Side-chain substitutions in a minibinder against sigma-24

The site on RNA polymerase subunit sigma-24 from Chloroflexota is an extended helical surface where nonpolar patches lie among charged side chains. A binder, here a 65-residue minibinder, has to cover those patches while leaving the charges paired or in water. All structures are modeled, and all binding outcomes are predictions from those models rather than measurements.

Target sequence: MLNREKSVTDSNVAQRIGISGFTALYEEHMAYVFRYINYRVGNRNEAEDLTSVVFEKALSAFHRYDEKKAAPQTWLLTIARNTVTDHLRKSSRRNTMPLDNVIGIESADPSPPEETERREEYEQLRVCLAALAHREQEIISLKFGAELNNRQIASVIGLSENNVGTILFRAICKLRNCFKDELNEKR

Starting binder: MRRLRKLTRRERREARRILLRIIASDSREERLRGFRELARIQAPAALPGYYADLYEYVRGRVELV

A model of the two together, with the target as the first chain:
Amino acid sequence: MLNREKSVTDSNVAQRIGISGFTALYEEHMAYVFRYINYRVGNRNEAEDLTSVVFEKALSAFHRYDEKKAAPQTWLLTIARNTVTDHLRKSSRRNTMPLDNVIGIESADPSPPEETERREEYEQLRVCLAALAHREQEIISLKFGAELNNRQIASVIGLSENNVGTILFRAICKLRNCFKDELNEKR
Amino acid sequence: MRRLRKLTRRERREARRILLRIIASDSREERLRGFRELARIQAPAALPGYYADLYEYVRGRVELV
């Protein structure tokens, strides 16, 4: 092992890390990036489109990526966060109308297959999630969509780990209250 | 207890073929189309139970420490 490390390791590893490095990064992280985006936008076609944009940006910038400055997860999700934020600003969809005023518009959403048996409960959860403040939505999406721990989330969004924990706890409490109110729709 | 579906061997091979084509492309538009194709192939693997973990916390399992 040590006997062969000098010339073969330097040349072959650098070449393999270059081209195969992006391939490995994509294969390891695409699913988590997609889940994060889908939590944020709640629409599969939009999530597919935004995921493609994120990875095209990552490919274009990969030659500048420095593993010593950021873990791959943090780097990709920073790109994803910025991409989603820009998309939501341009669409203005969450700003102009309450969901109650557009009841006739939210017709068929091609739901993910594994959620069919709890479709209405997951739809209620999605409505509650959309009502949270943007920072709360972002932290929930990073925690449960991308499966980051609080330290990783803090690194992506530029907050302290303690702040992330506090915001996450409060966001879950808000979702619980909203979800219970939706279940008690007999009101 | 995996939240992500594993791709079949055939799906992994096809995804890798598309990915290598994307990396070799000079066209941003071709790269975007390729990544969109990859997302459609892999989105089912990304989505098993994607609200399930959050749902368990919300419906009354208090596990935040």

Each variant is made from the best design so far, the incumbent, and compared with it. Substitutions always refer to the binder.

The combination R16K, L20E, A39V and A43L is predicted to be tolerated, and the starting design remains the incumbent. Binder Lys16 preserves the salt bridge to target Glu27, while Glu20 finds no lasting partner. In binder helix 2, Val39 still meets target Glu48, and Leu43 reaches target Met30 as well as Phe34, with no net benefit.

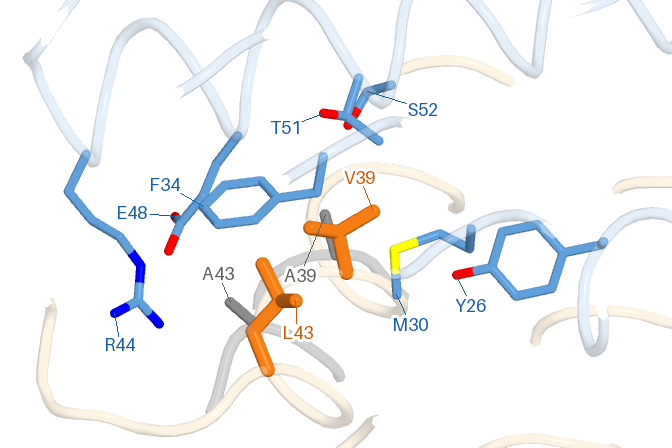
A43L and A39V near target Met30, Phe34 and Glu48, with old side chains gray, new ones orange and target residues blue. Dashes in these pictures mark polar contacts in a single prediction; the text goes by what most predictions agree on, which may be fewer bonds.

Together, Y51R, L54A, V62D and L64N are expected to reduce affinity and are dropped. Binder Leu54 lies against target Leu125, Ile140, Phe144 and Leu175, whereas alanine reaches only Phe144. Arg51 gives up packing with target Tyr39 and Tyr122, and Asn64 leaves target Leu168, Phe169 and Ile172. The lost nonpolar contact probably outweighs a new salt bridge from Asp62 to target Arg176.

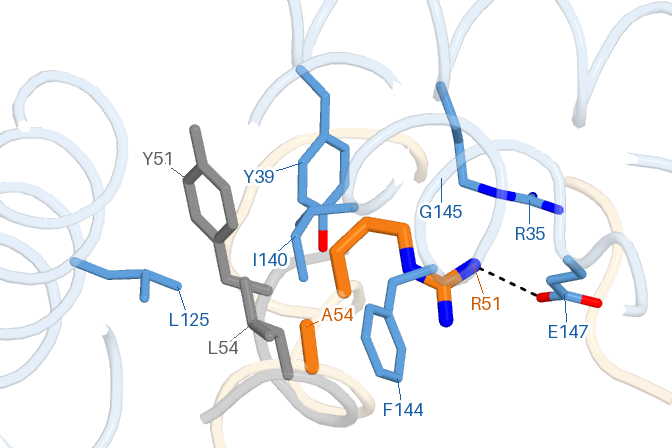
Y51R and L54A near target Tyr39, Leu125, Ile140 and Phe144.

L4P is expected to enhance affinity and gives a new incumbent. In the binder's N-terminal loop, proline keeps the leucine's contacts with target Ala31 and Tyr32 and adds Arg35. Binder Arg2 gains a backbone hydrogen bond to that arginine, although binder Gln42 loses its hydrogen bond to target Tyr26. Proline restricts backbone rotation, which may steady the loop against the target.

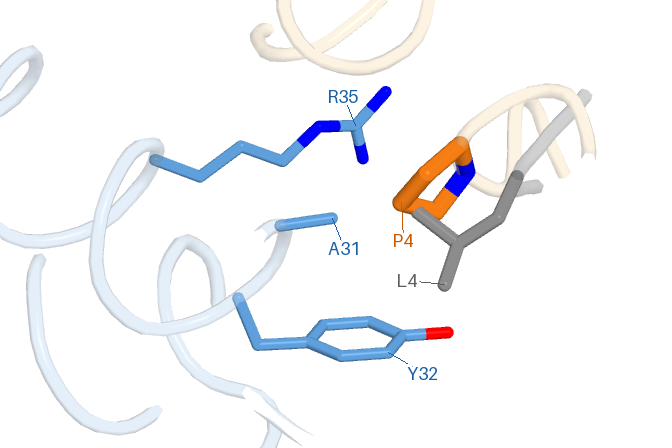
L4P beside target Ala31, Tyr32 and Arg35.

Q42V, in helix 2, is predicted to be neutral, so the incumbent stands. Valine rests on target Met30 and Ala31 as glutamine does, suggesting that the amide is dispensable here.

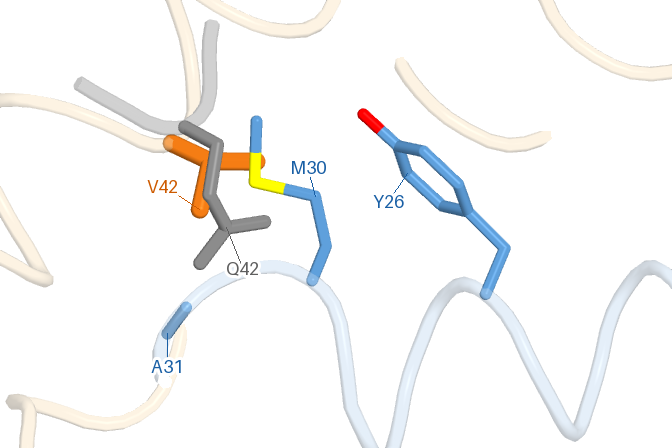
Q42V beside target Tyr26, Met30 and Ala31.

In helix 1, L19A is predicted to be damaging and is not kept. Leucine covers target Phe22, Thr23 and Tyr26, but alanine only grazes Thr23. Binder Ile23 and Phe35 also lose contact with target Leu59 and Tyr26, respectively, so the leucine appears to support a wider hydrophobic cluster.

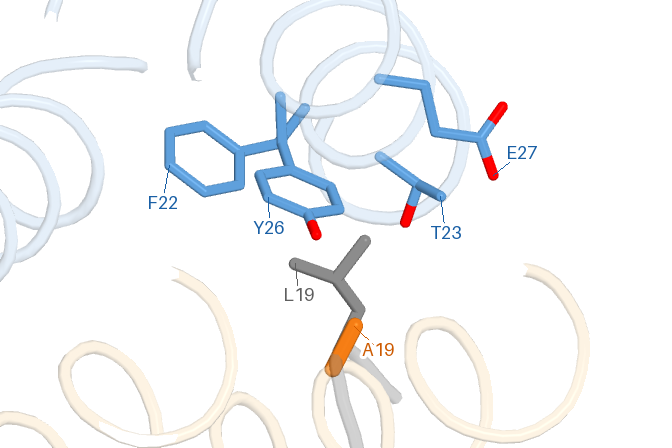
L19A beside target Phe22, Thr23 and Tyr26.

Combining R2P, L19P, A39G and R40K is expected to reduce affinity sharply, and the set is discarded. Pro2 loses the arginine's bonds to target Arg35 and Glu114, Pro19 leaves the target's Phe22 patch, and Lys40 does not maintain the salt bridge to target Glu48. Gly39 trades contact with Glu48 for a backbone hydrogen bond to target Tyr26, and binder Pro4 disengages. Proline may also distort helix 1, though the individual effects cannot be separated.

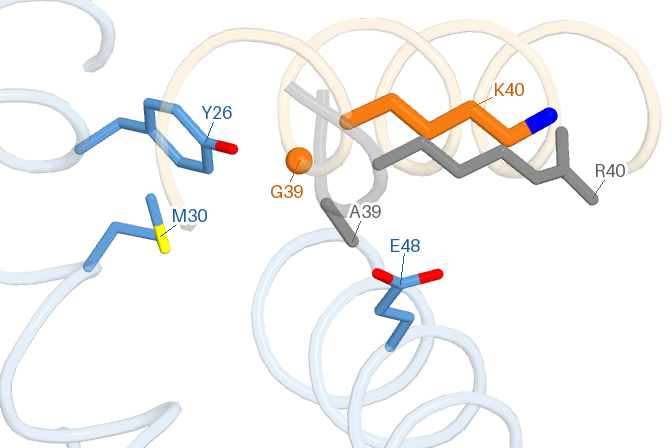
A39G and R40K near target Tyr26, Met30 and Glu48.

For L32A the predicted effect is damaging, and leucine stays. From helix 2 it lies across target Ser52, Val53 and Glu56, while alanine merely brushes Ser52 and Glu56. Even this largely polar stretch offers carbon surface, which a methyl group seems too short to cover.

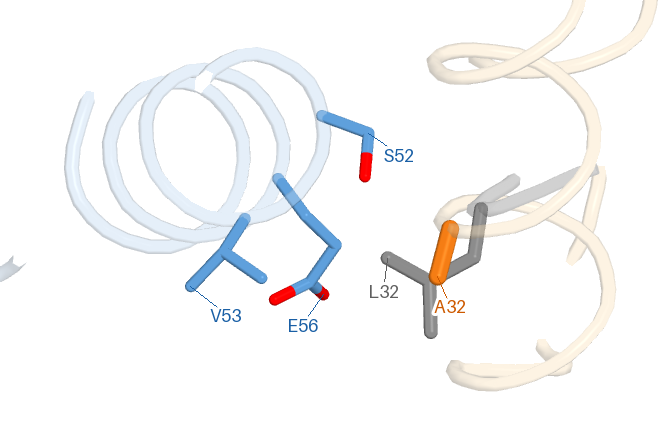
L32A beside target Ser52, Val53 and Glu56.

A variant with R2G, I23L, V58A and V65D is predicted to be tolerated, without displacing the incumbent. Gly2 loses the salt bridge to target Glu114 but keeps the backbone hydrogen bond to Arg35. Leu23 retains target Ile19 and Leu59 while losing Phe22, and Ala58 retains target Phe179 while losing Leu125 and Leu175. Binder position 65 has no stable partner either way. The lost contacts appear to be minor or compensated.

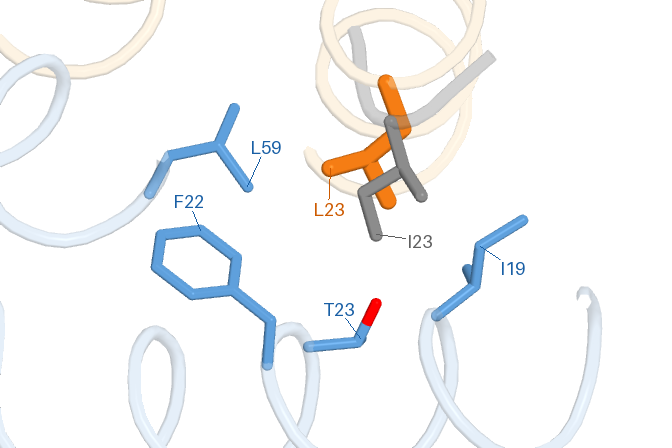
I23L beside target Ile19, Phe22 and Leu59.

A43Y is expected to reduce affinity and is set aside. The tyrosine keeps target Phe34 and adds contact with Met30 and a backbone hydrogen bond to Arg44, but binder Pro4 loses target Tyr32 and Arg35. Since leucine is tolerated here in a combination, the larger ring may exceed the available room and shift the N-terminal loop.

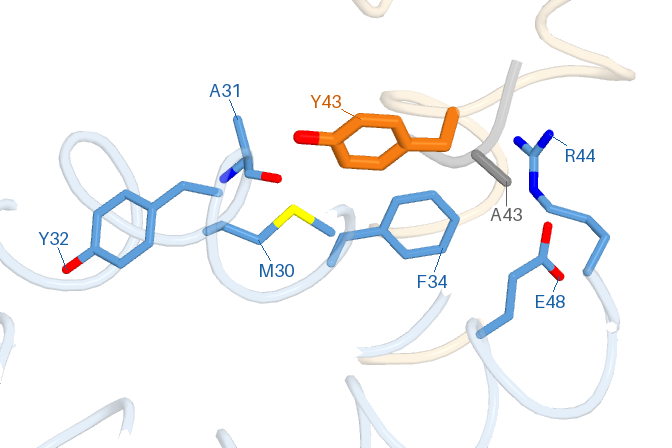
A43Y beside target Met30, Phe34 and Arg44.

With P48W, in the loop between helices 2 and 3, predicted affinity is essentially unchanged, and proline is retained. Tryptophan keeps the backbone hydrogen bond to target Arg35 and reaches target Ser111 and Pro112. Losses elsewhere, including binder Leu32 against target Ser52, may offset the added surface.

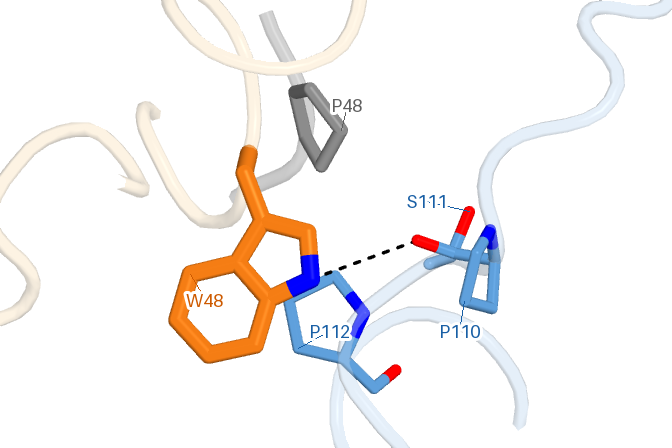
P48W beside target Pro110, Ser111 and Pro112.

Together, R3H, Q42V, Y50I and V58A are predicted to be advantageous, and all join Pro4 in the new incumbent. Where binder Arg3 only skims target Arg35, His3 hydrogen-bonds to target Glu147, and binder Asp53 no longer sits close to that like charge. Ile50 keeps the tyrosine's contacts with target Arg35 and Tyr39 but loses its hydrogen bond to Asn38. Val42 and Ala58 behave as in the earlier neutral variants, which points toward His3 or Ile50 as the source of the gain, although neither is tested alone.

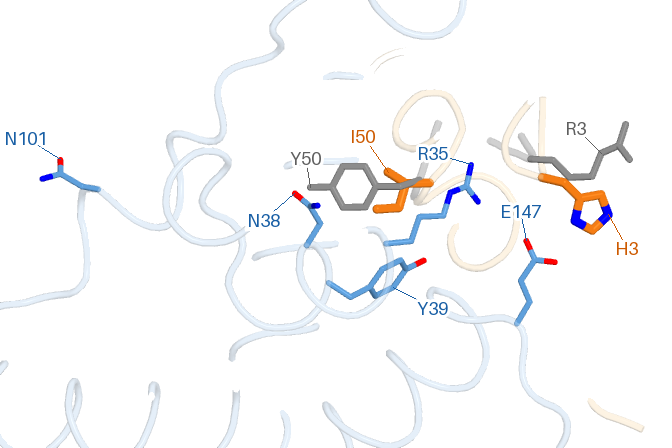
Y50I and R3H near target Arg35, Asn38, Tyr39 and Glu147.

The set H3Y, A46Q, Y55W and L64F is predicted to be severely damaging and is dropped. Tyr3 moves from target Glu147 to Tyr26 and Glu27, Gln46 loses target Ala31 and Arg35, and binder Arg2 and Pro4 also release Arg35. By contrast, Trp55 keeps the hydrogen bond to target Glu121, and Phe64 keeps the leucine's partners. The trouble therefore probably lies around the N-terminal loop and binder position 46.

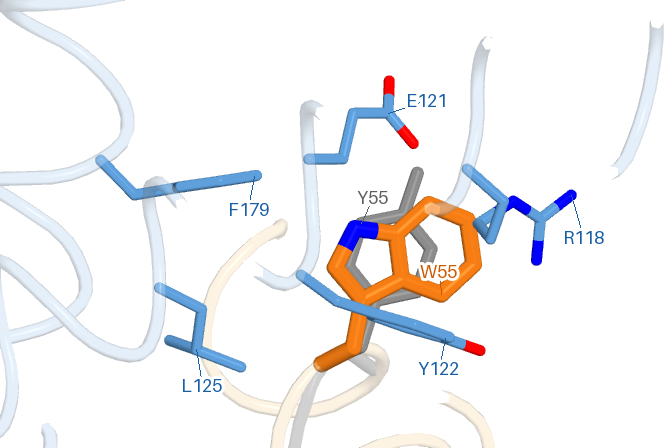
Y55W beside target Glu121, Tyr122, Leu125 and Phe179.

A46K, near the end of helix 2, is expected to reduce affinity, so alanine stays. Lysine still touches target Ala31 but loses the backbone hydrogen bond to Arg35. Binder Arg2, His3 and Pro4 lose contacts with target Arg35, Glu147 and Ala31, respectively. A long side chain may crowd the loop, which would also fit the glutamine variant.

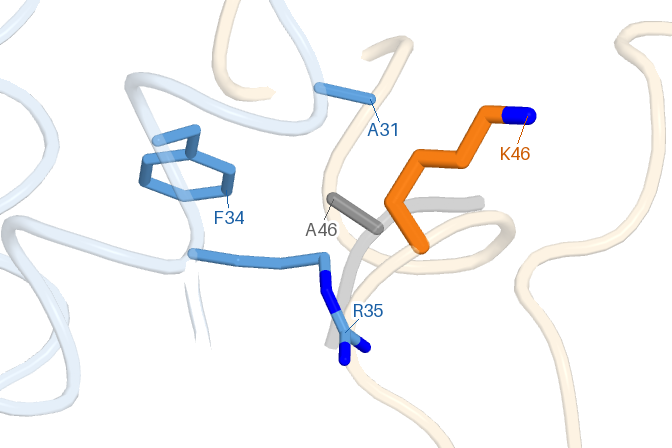
A46K beside target Ala31, Phe34 and Arg35.

In helix 3, R59Q is predicted to be tolerated but is not carried forward. Glutamine keeps contact with target Phe179 and removes a positive charge near target Arg118, so that repulsion apparently costs little.

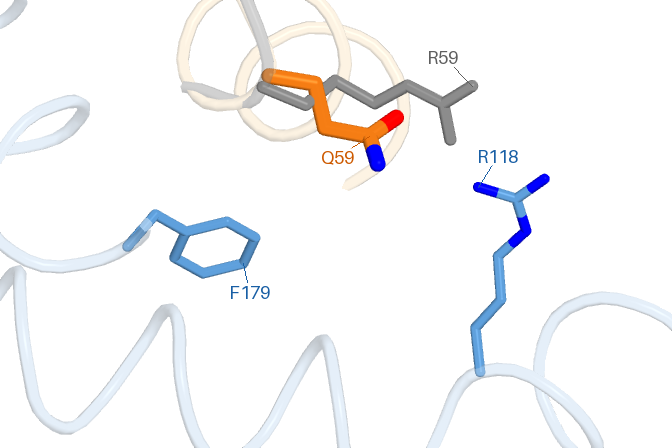
R59Q beside target Arg118 and Phe179.

R31V is expected to leave affinity about the same, and the incumbent holds. Valine replaces a salt bridge to target Glu56 with simple packing, while binder Ala58 loses target Phe179. Binder Arg28 also pairs with Glu56, perhaps making Arg31 redundant.

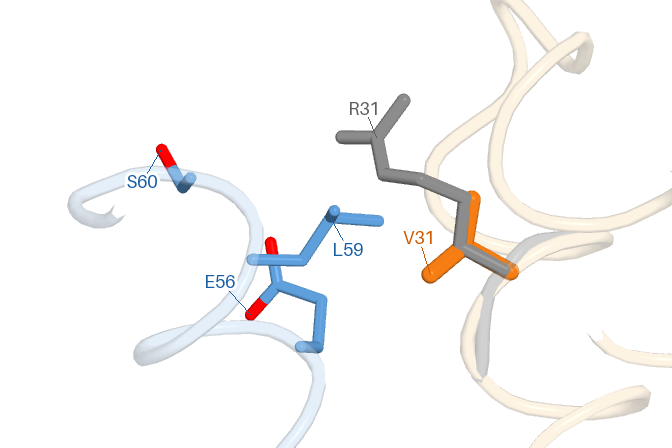
R31V beside target Glu56, Leu59 and Ser60.

Combining L32F, V42S, G49A and Y51L is expected to reduce affinity greatly, and none is kept. Phe32 loses target Glu56, Ser42 scarcely reaches the target, and Ala49 lacks the glycine's backbone hydrogen bond to target Glu115. Leu51 keeps target Tyr122 and gains Ile103 but gives up Tyr39, Leu125 and Arg126. The N-terminal loop also loses contacts with target Arg35 and Glu147. No single substitution can be assigned the loss.

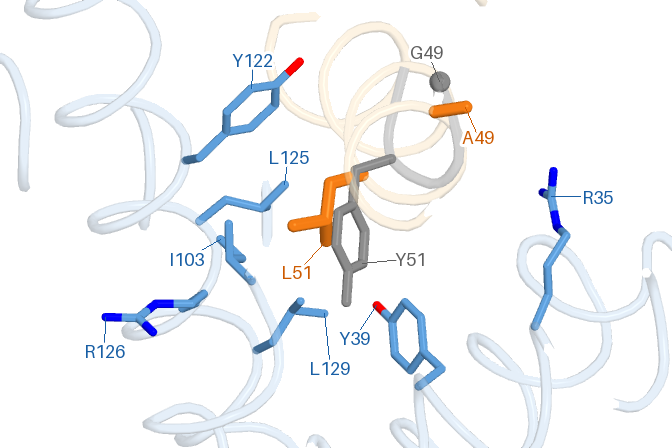
Y51L and G49A near target Tyr39, Ile103, Tyr122 and Leu125.

The best design overall carries R3H, L4P, Q42V, Y50I and V58A. Its interface is modeled with confidence, and it is predicted to bind far better than the start.

Final binder: MRHPRKLTRRERREARRILLRIIASDSREERLRGFRELARIVAPAALPGIYADLYEYARGRVELV

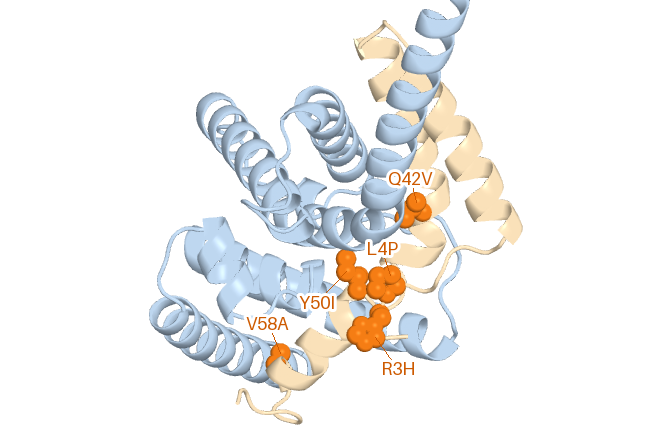
The final complex, with the target pale blue, the binder pale orange and side chains that differ from the start as orange spheres.

Against this target, the predictions favor leucine-sized nonpolar side chains at binder position 19, over target Phe22 and Tyr26, and at position 32, over target Val53 and Glu56. They also favor an N-terminal loop held against target Ala31, Tyr32 and Arg35 by Pro4, probably helped by a hydrogen bond from His3 to target Glu147. Binder Tyr51, Leu54 and Leu64 appear to supply needed hydrophobic bulk, though that evidence comes from combined substitutions. Binder Phe35 and Tyr55 make broad modeled contacts, but their contributions are not isolated. Binder positions 31, 42, 48 and 59 each accept a quite different side chain with little predicted change.

The predictions disfavor trimming the main leucines to alanine, placing tyrosine at binder position 43 or a long side chain at 46, and probably putting proline within helix 1. Added contact alone does not ensure a predicted gain, especially when it costs the loop its hold on target Arg35.